# An antibody Fv against MgsR, position by position

On the gammaproteobacterial transcriptional regulator MgsR, this antibody Fv covers the face of a helix, a neighbouring strand with the loop leading into it, and a rim that includes both ends of the chain. The surface mixes glutamines and threonines with hydrophobic side chains and a few glutamates. The structures and the direction of every change in binding come from computation, with no experimental check.

Target sequence: MTAILYGIKNCDTVKKARRFLENNNINYQFHDFRQEGISTQLITGWCQLTSWENLLNKRSRTYRELADSIKNNINETSIIQLVCEQPTLIKRPVLSYQGQLYIGYSDKEYQEIFSHA

Starting design: VH: EVQLLESGGGLVQPGGSLRLSCAASGFTFSKYQMSWVRQAPGKGLEWVSSIGAYGSRTYYADSVKGRFTISRDNSKNTLYLQMNSLRAEDTAVYYCARDEVNDIPGVTYMGVWGQGTTVTVSS VL: QAVLTQPASLSASPGASASLTCTLRSGYNVGRFIMYWYQQKPGSPPQYLLRYNLDGSKQQGSGVPSRFSGSKDASANAGILLISGLQSEDEADYYCMILKQRVFVFGGGTKLTVL

Predicted starting complex, target first:
Amino acid sequence: MTAILYGIKNCDTVKKARRFLENNNINYQFHDFRQEGISTQLITGWCQLTSWENLLNKRSRTYRELADSIKNNINETSIIQLVCEQPTLIKRPVLSYQGQLYIGYSDKEYQEIFSHA
Amino acid sequence: EVQLLESGGGLVQPGGSLRLSCAASGFTFSKYQMSWVRQAPGKGLEWVSSIGAYGSRTYYADSVKGRFTISRDNSKNTLYLQMNSLRAEDTAVYYCARDEVNDIPGVTYMGVWGQGTTVTVSS
Amino acid sequence: QAVLTQPASLSASPGASASLTCTLRSGYNVGRFIMYWYQQKPGSPPQYLLRYNLDGSKQQGSGVPSRFSGSKDASANAGILLISGLQSEDEADYYCMILKQRVFVFGGGTKLTVL
Repeated sequence: MTAILYGIKNCDTVKKARRFLENNNINYQFHDFRQEGISTQLITGWCQLTSWENLLNKRSRTYRELADSIKNNINETSIIQLVCEQPTLIKRPVLSYQGQLYIGYSDKEYQEIFSHA
Repeated sequence: EVQLLESGGGLVQPGGSLRLSCAASGFTFSKYQMSWVRQAPGKGLEWVSSIGAYGSRTYYADSVKGRFTISRDNSKNTLYLQMNSLRAEDTAVYYCARDEVNDIPGVTYMGVWGQGTTVTVSS
Repeated sequence: QAVLTQPASLSASPGASASLTCTLRSGYNVGRFIMYWYQQKPGSPPQYLLRYNLDGSKQQGSGVPSRFSGSKDASANAGILLISGLQSEDEADYYCMILKQRVFVFGGGTKLTVL
């Protein structure tokens, strides 16, 4: 299975994840949220593996700039539409590998994921 | 030929402990997530626990959290389930399953099953 | 309340079709889930049959005859397993399953009798 790394090219944590993958000669595809967007099918599939609450980046400027009426009414249905319109609402990076979804970057976790590759 | 062979089942009293093993052969064990699924006599299937390919990610059904521990030893091609504080409702056939994964996000299912090992919790 | 509800039993004649339903609880939307199906014959472990993906595509398990197919009925909030041209060996228990937040959830199973 080929690893897929999702994120925004210029994000610091995404750069760290890409550097790790490249330094360790891991084959991967990069999906840039800003260039390629996020489909409803992708987000719905991720919700098979984790909660929508876990995907939402409440610390992002995008989230903080949402109207309070929107923030107070976010649910599984509305989050899919919001994220498709504003992909920066999603935590990054997201690594999809061997049927697992890994949110965020840490050196330790990536070493554990790929120590047997 | 891909094979999964469970062992370690038996009769145990309530409050007791038991450790199940699943010996894997015919495939690269360290590439696959593994699951335990149980079936009480005359009842349906219930997922119990899953473990990621390298062992750091573990997941449990609410009914077993805090009592059961899934683990694996990739050098021995073996999956384990440590069952503590056993209750009568844990009585079941326990199946070891290899989880299949796909390039399509969110696809995971049990594609290979063992024959099961029977656990009976009775005073 | 169960997340997935299946009728306990269903009977059909050889050569006919059987339609096995798997209904999601209120608050779940069948369009949001991949619907997986398993067959279990007496004394044997379950076997994966097929799945109906989020995009409407289907995937048969290895060796599963094409007369087994999956679909969804959005108005009933249900997944459907259709078995056409029923044969005596199709007599078995059938389980639906979904994956939600890494938790596998099975239906209670339907016993199919071929008379």

Residues are numbered sequentially along each chain, without an antibody numbering scheme. The light chain sits mainly on the target helix carrying Thr44, Gln48 and Leu49, while the heavy chain covers the strand around target Gln100. The starting design is the initial running best.

## The light-chain loops and the heavy-chain rim

The first variant changes light-chain phenylalanine 33 to glutamine in CDR-L1 and light-chain aspartate 55 to leucine in CDR-L2. The original residues only graze target Gln48 and Gln41, respectively. The variant ranks worse, and its complex cannot be modelled with confidence. Either mutation could be responsible.

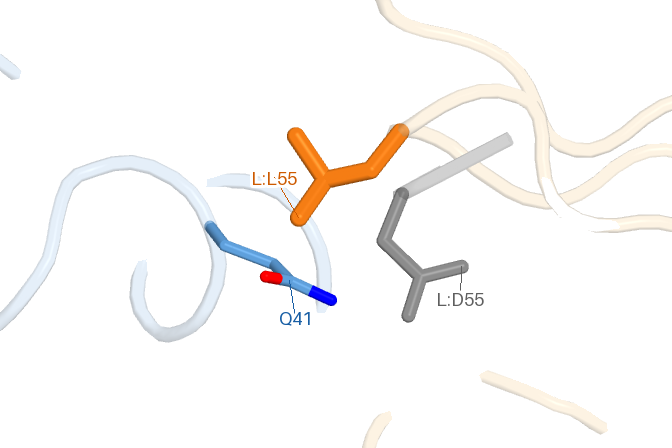
Light-chain aspartate 55 to leucine, with the old side chain in gray, the new one in orange and target Gln41 in blue. These views use one predicted model apiece and draw its polar contacts as dashes; some don't hold up in repeat predictions, and the text doesn't count them.

Next comes light-chain arginine 32 to serine, in CDR-L1. The arginine lies against target Thr44 and Ile80, hydrogen-bonds to Thr77, and uses its backbone to bond to Gln48. Predicted affinity falls. There is no dependable structure to inspect, but serine is probably too short to cover this patch.

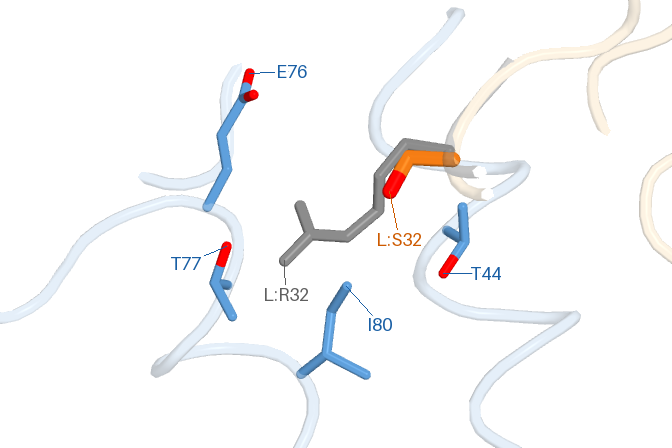
Light-chain arginine 32 to serine, beside target Thr44, Glu76, Thr77 and Ile80.

Heavy-chain tyrosine 54 to glycine is paired with light-chain phenylalanine 33 to asparagine. The tyrosine, in CDR-H2, rests on target Glu112, Ile113 and His116, while the phenylalanine skims Gln48. This is a poorer predicted binder, with an uncertain placement on the target. Losing the tyrosine's packing is a plausible cost, though it cannot be separated from the light-chain change.

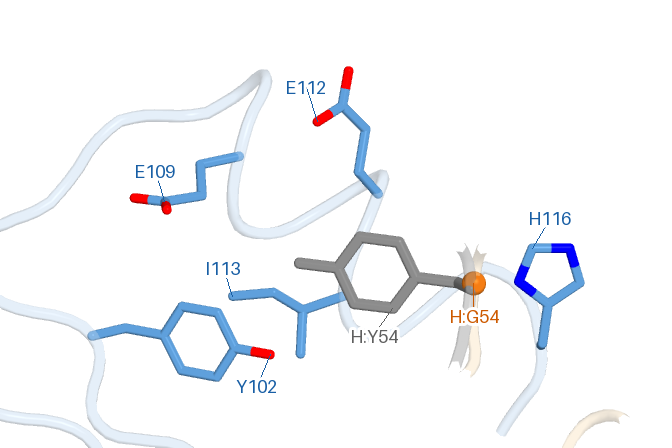
Heavy-chain tyrosine 54 to glycine, overlaid on the earlier design's pose, with target Tyr102, Glu109, Glu112, Ile113 and His116.

In CDR-L3, light-chain arginine 102 to aspartate alters a residue that spans the target's helix and strand. It shares a main-chain hydrogen bond with target Gln48, packs against Leu49 and Gln100, and bonds to Gln100 and the backbones of Leu49 and Leu101. The mutation is expected to reduce affinity. No reliable complex emerges, but a short carboxylate would probably sit poorly beside a leucine and backbone carbonyls.

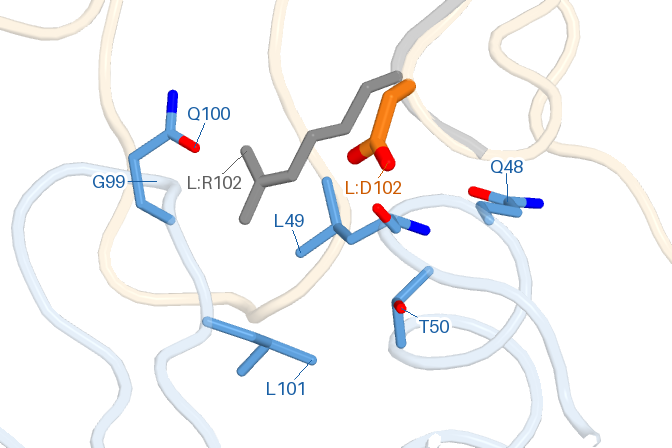
Light-chain arginine 102 to aspartate, among target Gln48, Leu49, Thr50, Gly99, Gln100 and Leu101.

Another variant combines heavy-chain aspartate 103 to tyrosine with light-chain glutamine 101 to asparagine. The aspartate, in CDR-H3, just reaches target Met1. The glutamine, in CDR-L3, lies on target Thr50 and Ser51 and bonds backbone to backbone with Gln48. The pair ranks worse, and its binding geometry is unresolved. Asparagine may fall short of the target loop, or tyrosine may be awkward to accommodate.

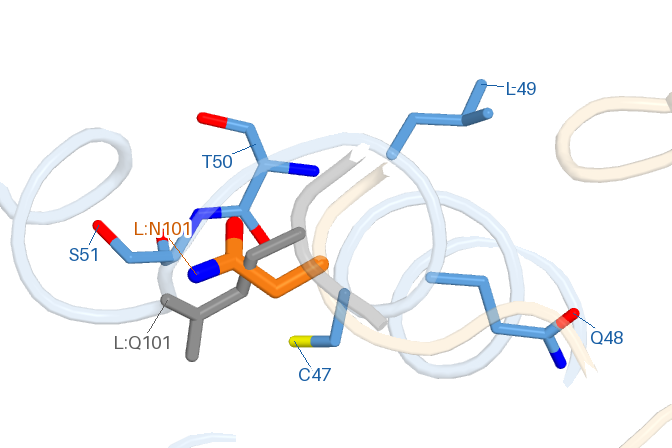
Light-chain glutamine 101 to asparagine, alongside target Cys47 through Ser51.

Light-chain phenylalanine 33 to tryptophan, made alone, enlarges the ring that brushes target Gln48. Predicted affinity drops, and the model gives no trustworthy arrangement of the partners. So faint an original contact explains little, although the ring might help shape the antibody's own loops.

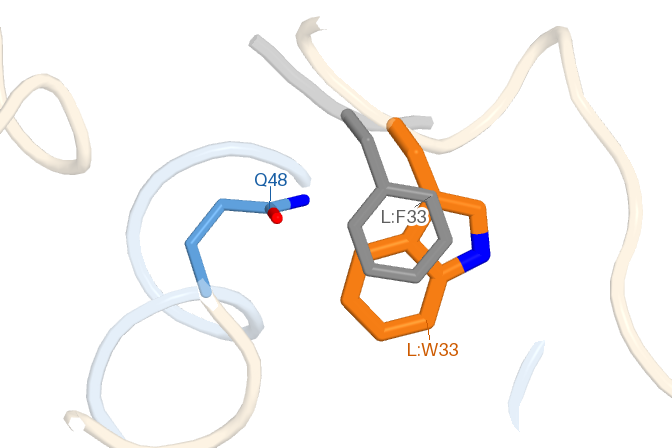
Light-chain phenylalanine 33 to tryptophan, near target Gln48.

## CDR-H3 and CDR-L3 around target Leu49

Still on the starting design, heavy-chain threonine 108 to leucine changes a CDR-H3 residue in marginal contact with target Leu49 and Gly99. The variant ranks better and becomes the running best.

The new leucine packs against target Leu49, suggesting that a longer, nonpolar side chain fills space the threonine leaves open. Elsewhere, heavy-chain Gln33 gains a hydrogen bond to the backbone of target Gln98 and packing against Gln100, and light-chain Gln101 adds a main-chain bond with target Cys47. Light-chain Arg102 gives up its bond to target Gln100.

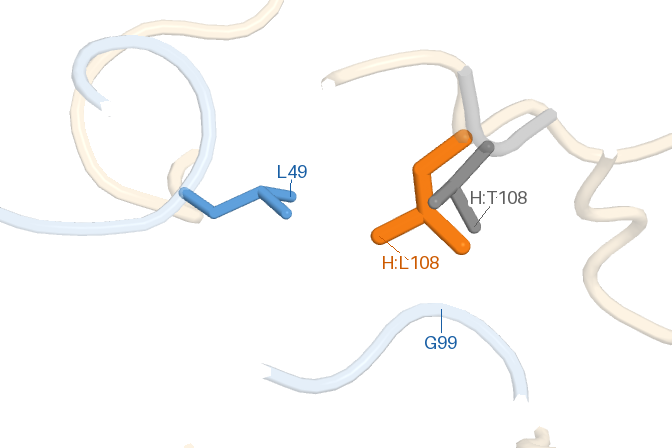
Heavy-chain threonine 108 to leucine, with target Leu49 and Gly99.

On that background, light-chain leucine 99 to asparagine replaces a CDR-L3 side chain resting on target Gln48. The result is a poorer predicted binder. Asparagine only grazes target Gln48 and Leu49, light-chain Lys100 loses its salt bridge to target Glu76, and heavy-chain Gln33 loses its newly gained contacts. Light-chain Arg102 picks up bonds to target Gln100 and the Gly99 backbone, apparently without compensating. The leucine probably helps seat the whole loop.

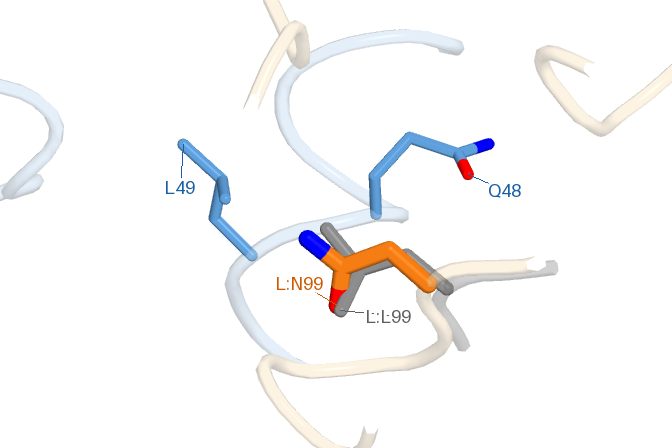
Light-chain leucine 99 to asparagine, facing target Gln48 and Leu49.

Light-chain arginine 102 to methionine follows. In the running best, this arginine packs against target Leu49 and makes the main-chain bond with Gln48. Predicted affinity rises, and the methionine is carried forward with heavy-chain Leu108.

Methionine keeps the same contacts, while heavy-chain Gln33 loses its bond to target Gln98 and its packing on Gln100, so contacts alone do not explain the gain. A neutral, flexible chain may be cheaper to bury beside target Leu49 than a charged one, which would also fit the aspartate result.

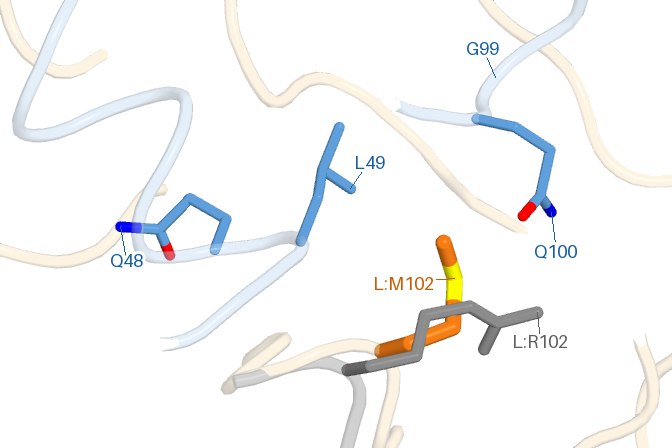
Light-chain arginine 102 to methionine, with target Gln48, Leu49, Gly99 and Gln100.

## CDR-H1 and CDR-L2 at the edges

Heavy-chain serine 30 to glutamine lengthens a CDR-H1 residue that scarcely meets target Gln98. The ranking is essentially unchanged, and serine stays. Glutamine makes a similarly faint contact with target His116, so this position probably contributes little with either residue.

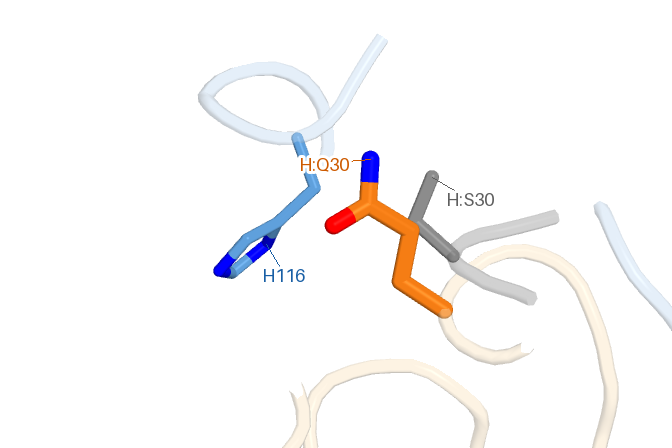
Heavy-chain serine 30 to glutamine, near target His116.

Light-chain aspartate 55 to glutamine removes a charge from the CDR-L2 position that skims target Gln41. This mutation is expected to reduce affinity. Glutamine touches the same residue just as lightly, leaving no explanation in the contacts.

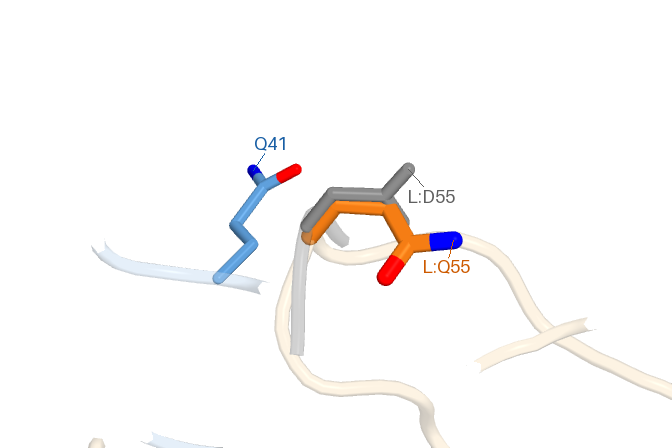
Light-chain aspartate 55 to glutamine, beside target Gln41.

Light-chain aspartate 55 to tyrosine puts an aromatic ring at that same glancing contact with target Gln41. It ranks worse, even though tyrosine packs against target Thr40 and Gln41 and hydrogen-bonds to Thr40. Every replacement tried here is larger and uncharged, so the aspartate's charge or compactness may matter more than added contact.

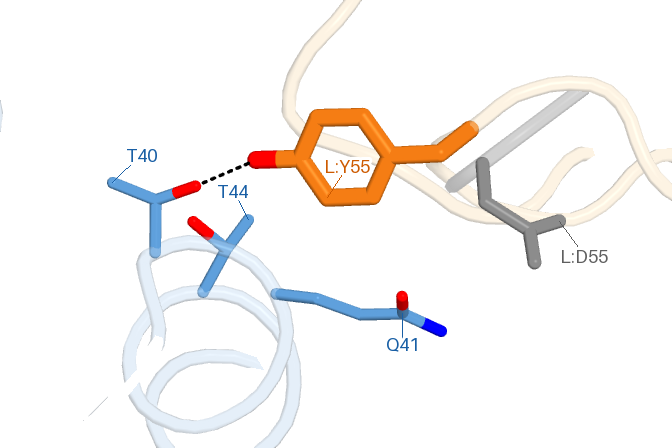
Light-chain aspartate 55 to tyrosine, with target Thr40, Gln41 and Thr44.

## CDR-H2 on the strand and CDR-L1 on the helix

Heavy-chain arginine 57 to lysine exchanges one basic residue for another in CDR-H2. The arginine lies across target Gln100 and Tyr102, bonds to the Leu101 backbone and forms a salt bridge with Glu109. Predicted affinity falls. Lysine retains the packing but neither polar interaction, suggesting that the reach and hydrogen-bonding geometry of the guanidinium group matter beyond its charge.

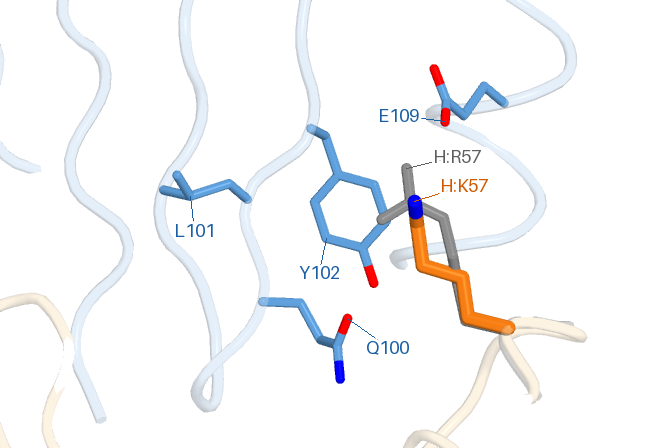
Heavy-chain arginine 57 to lysine, against target Gln100, Leu101, Tyr102 and Glu109.

Heavy-chain glycine 52 to serine comes together with light-chain arginine 32 to leucine. The glycine, in CDR-H2, hardly reaches target Gln100. The arginine now rests on target Thr44 and Thr77, bonding to Thr77 and, through its backbone, to Gln48. This variant is a better predicted binder and becomes the running best.

Serine packs against target Gln100, while leucine keeps the Thr44 packing and Gln48 bond but lets go of Thr77. Light-chain Asp55 settles against target Gln41, and heavy-chain Tyr54 loses its packing on target Ile113. Leucine may supply bulk that serine lacked at light-chain position 32, but neither mutation can be credited alone.

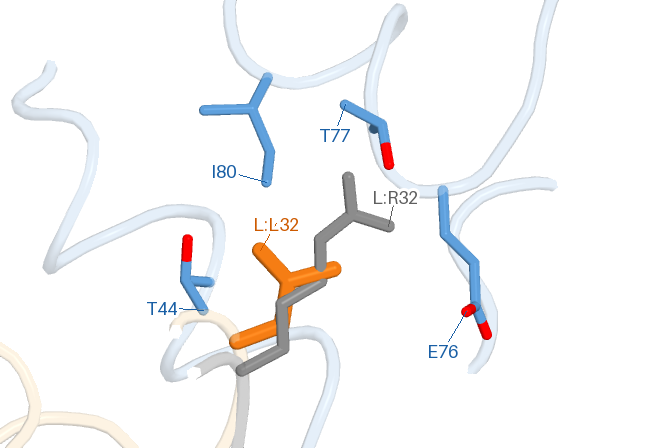
Light-chain arginine 32 to leucine, beside target Thr44, Glu76, Thr77 and Ile80.

## The whole interface

The overall best design carries heavy-chain Ser52 and Leu108 with light-chain Leu32 and Met102. It ranks far better than the start, and its interface is predicted with confidence.

Final design: VH: EVQLLESGGGLVQPGGSLRLSCAASGFTFSKYQMSWVRQAPGKGLEWVSSISAYGSRTYYADSVKGRFTISRDNSKNTLYLQMNSLRAEDTAVYYCARDEVNDIPGVLYMGVWGQGTTVTVSS VL: QAVLTQPASLSASPGASASLTCTLRSGYNVGLFIMYWYQQKPGSPPQYLLRYNLDGSKQQGSGVPSRFSGSKDASANAGILLISGLQSEDEADYYCMILKQMVFVFGGGTKLTVL

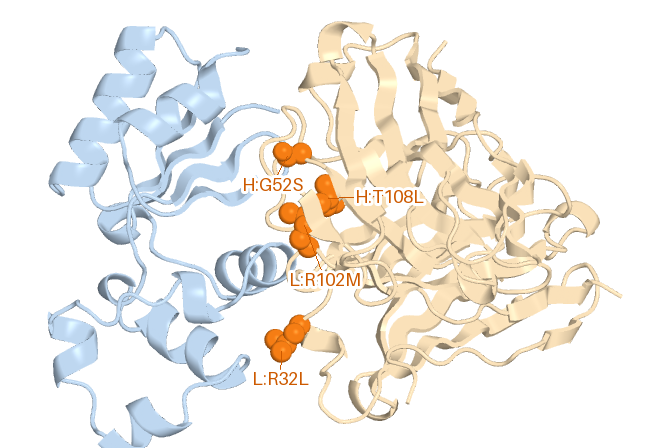
The final complex, with the target in pale blue, the binder in pale orange and side chains that differ from the start as orange spheres.

Along the target helix, the predictions favor backbone hydrogen bonds surrounded by nonpolar packing. Light-chain positions 32, 101 and 102 all bond through their backbones to target Gln48. Light-chain Leu32, Leu99 and Met102 cover target Thr44, Gln48 and Leu49, respectively. Leucine is also preferred over threonine at heavy-chain 108, although its packing on target Leu49 is not evident in the final model.

Along the strand, the predictions favor side chains that can hydrogen-bond: heavy-chain Gln33, Arg57 and Tyr59 converge on target Gln100, with the small heavy-chain Ser52 packed alongside. That arginine keeps its bond to the target Leu101 backbone, though its salt bridge does not appear in the final model. At the rim, heavy-chain Tyr54 meets target His116, and light-chain Lys100 pairs with target Glu76.

In the light chain, the predictions argue against charge at 102, short polar residues at 32 or 99, tryptophan at 33 and larger neutral replacements for Asp55. In the heavy chain, they argue against treating lysine as a stand-in for Arg57.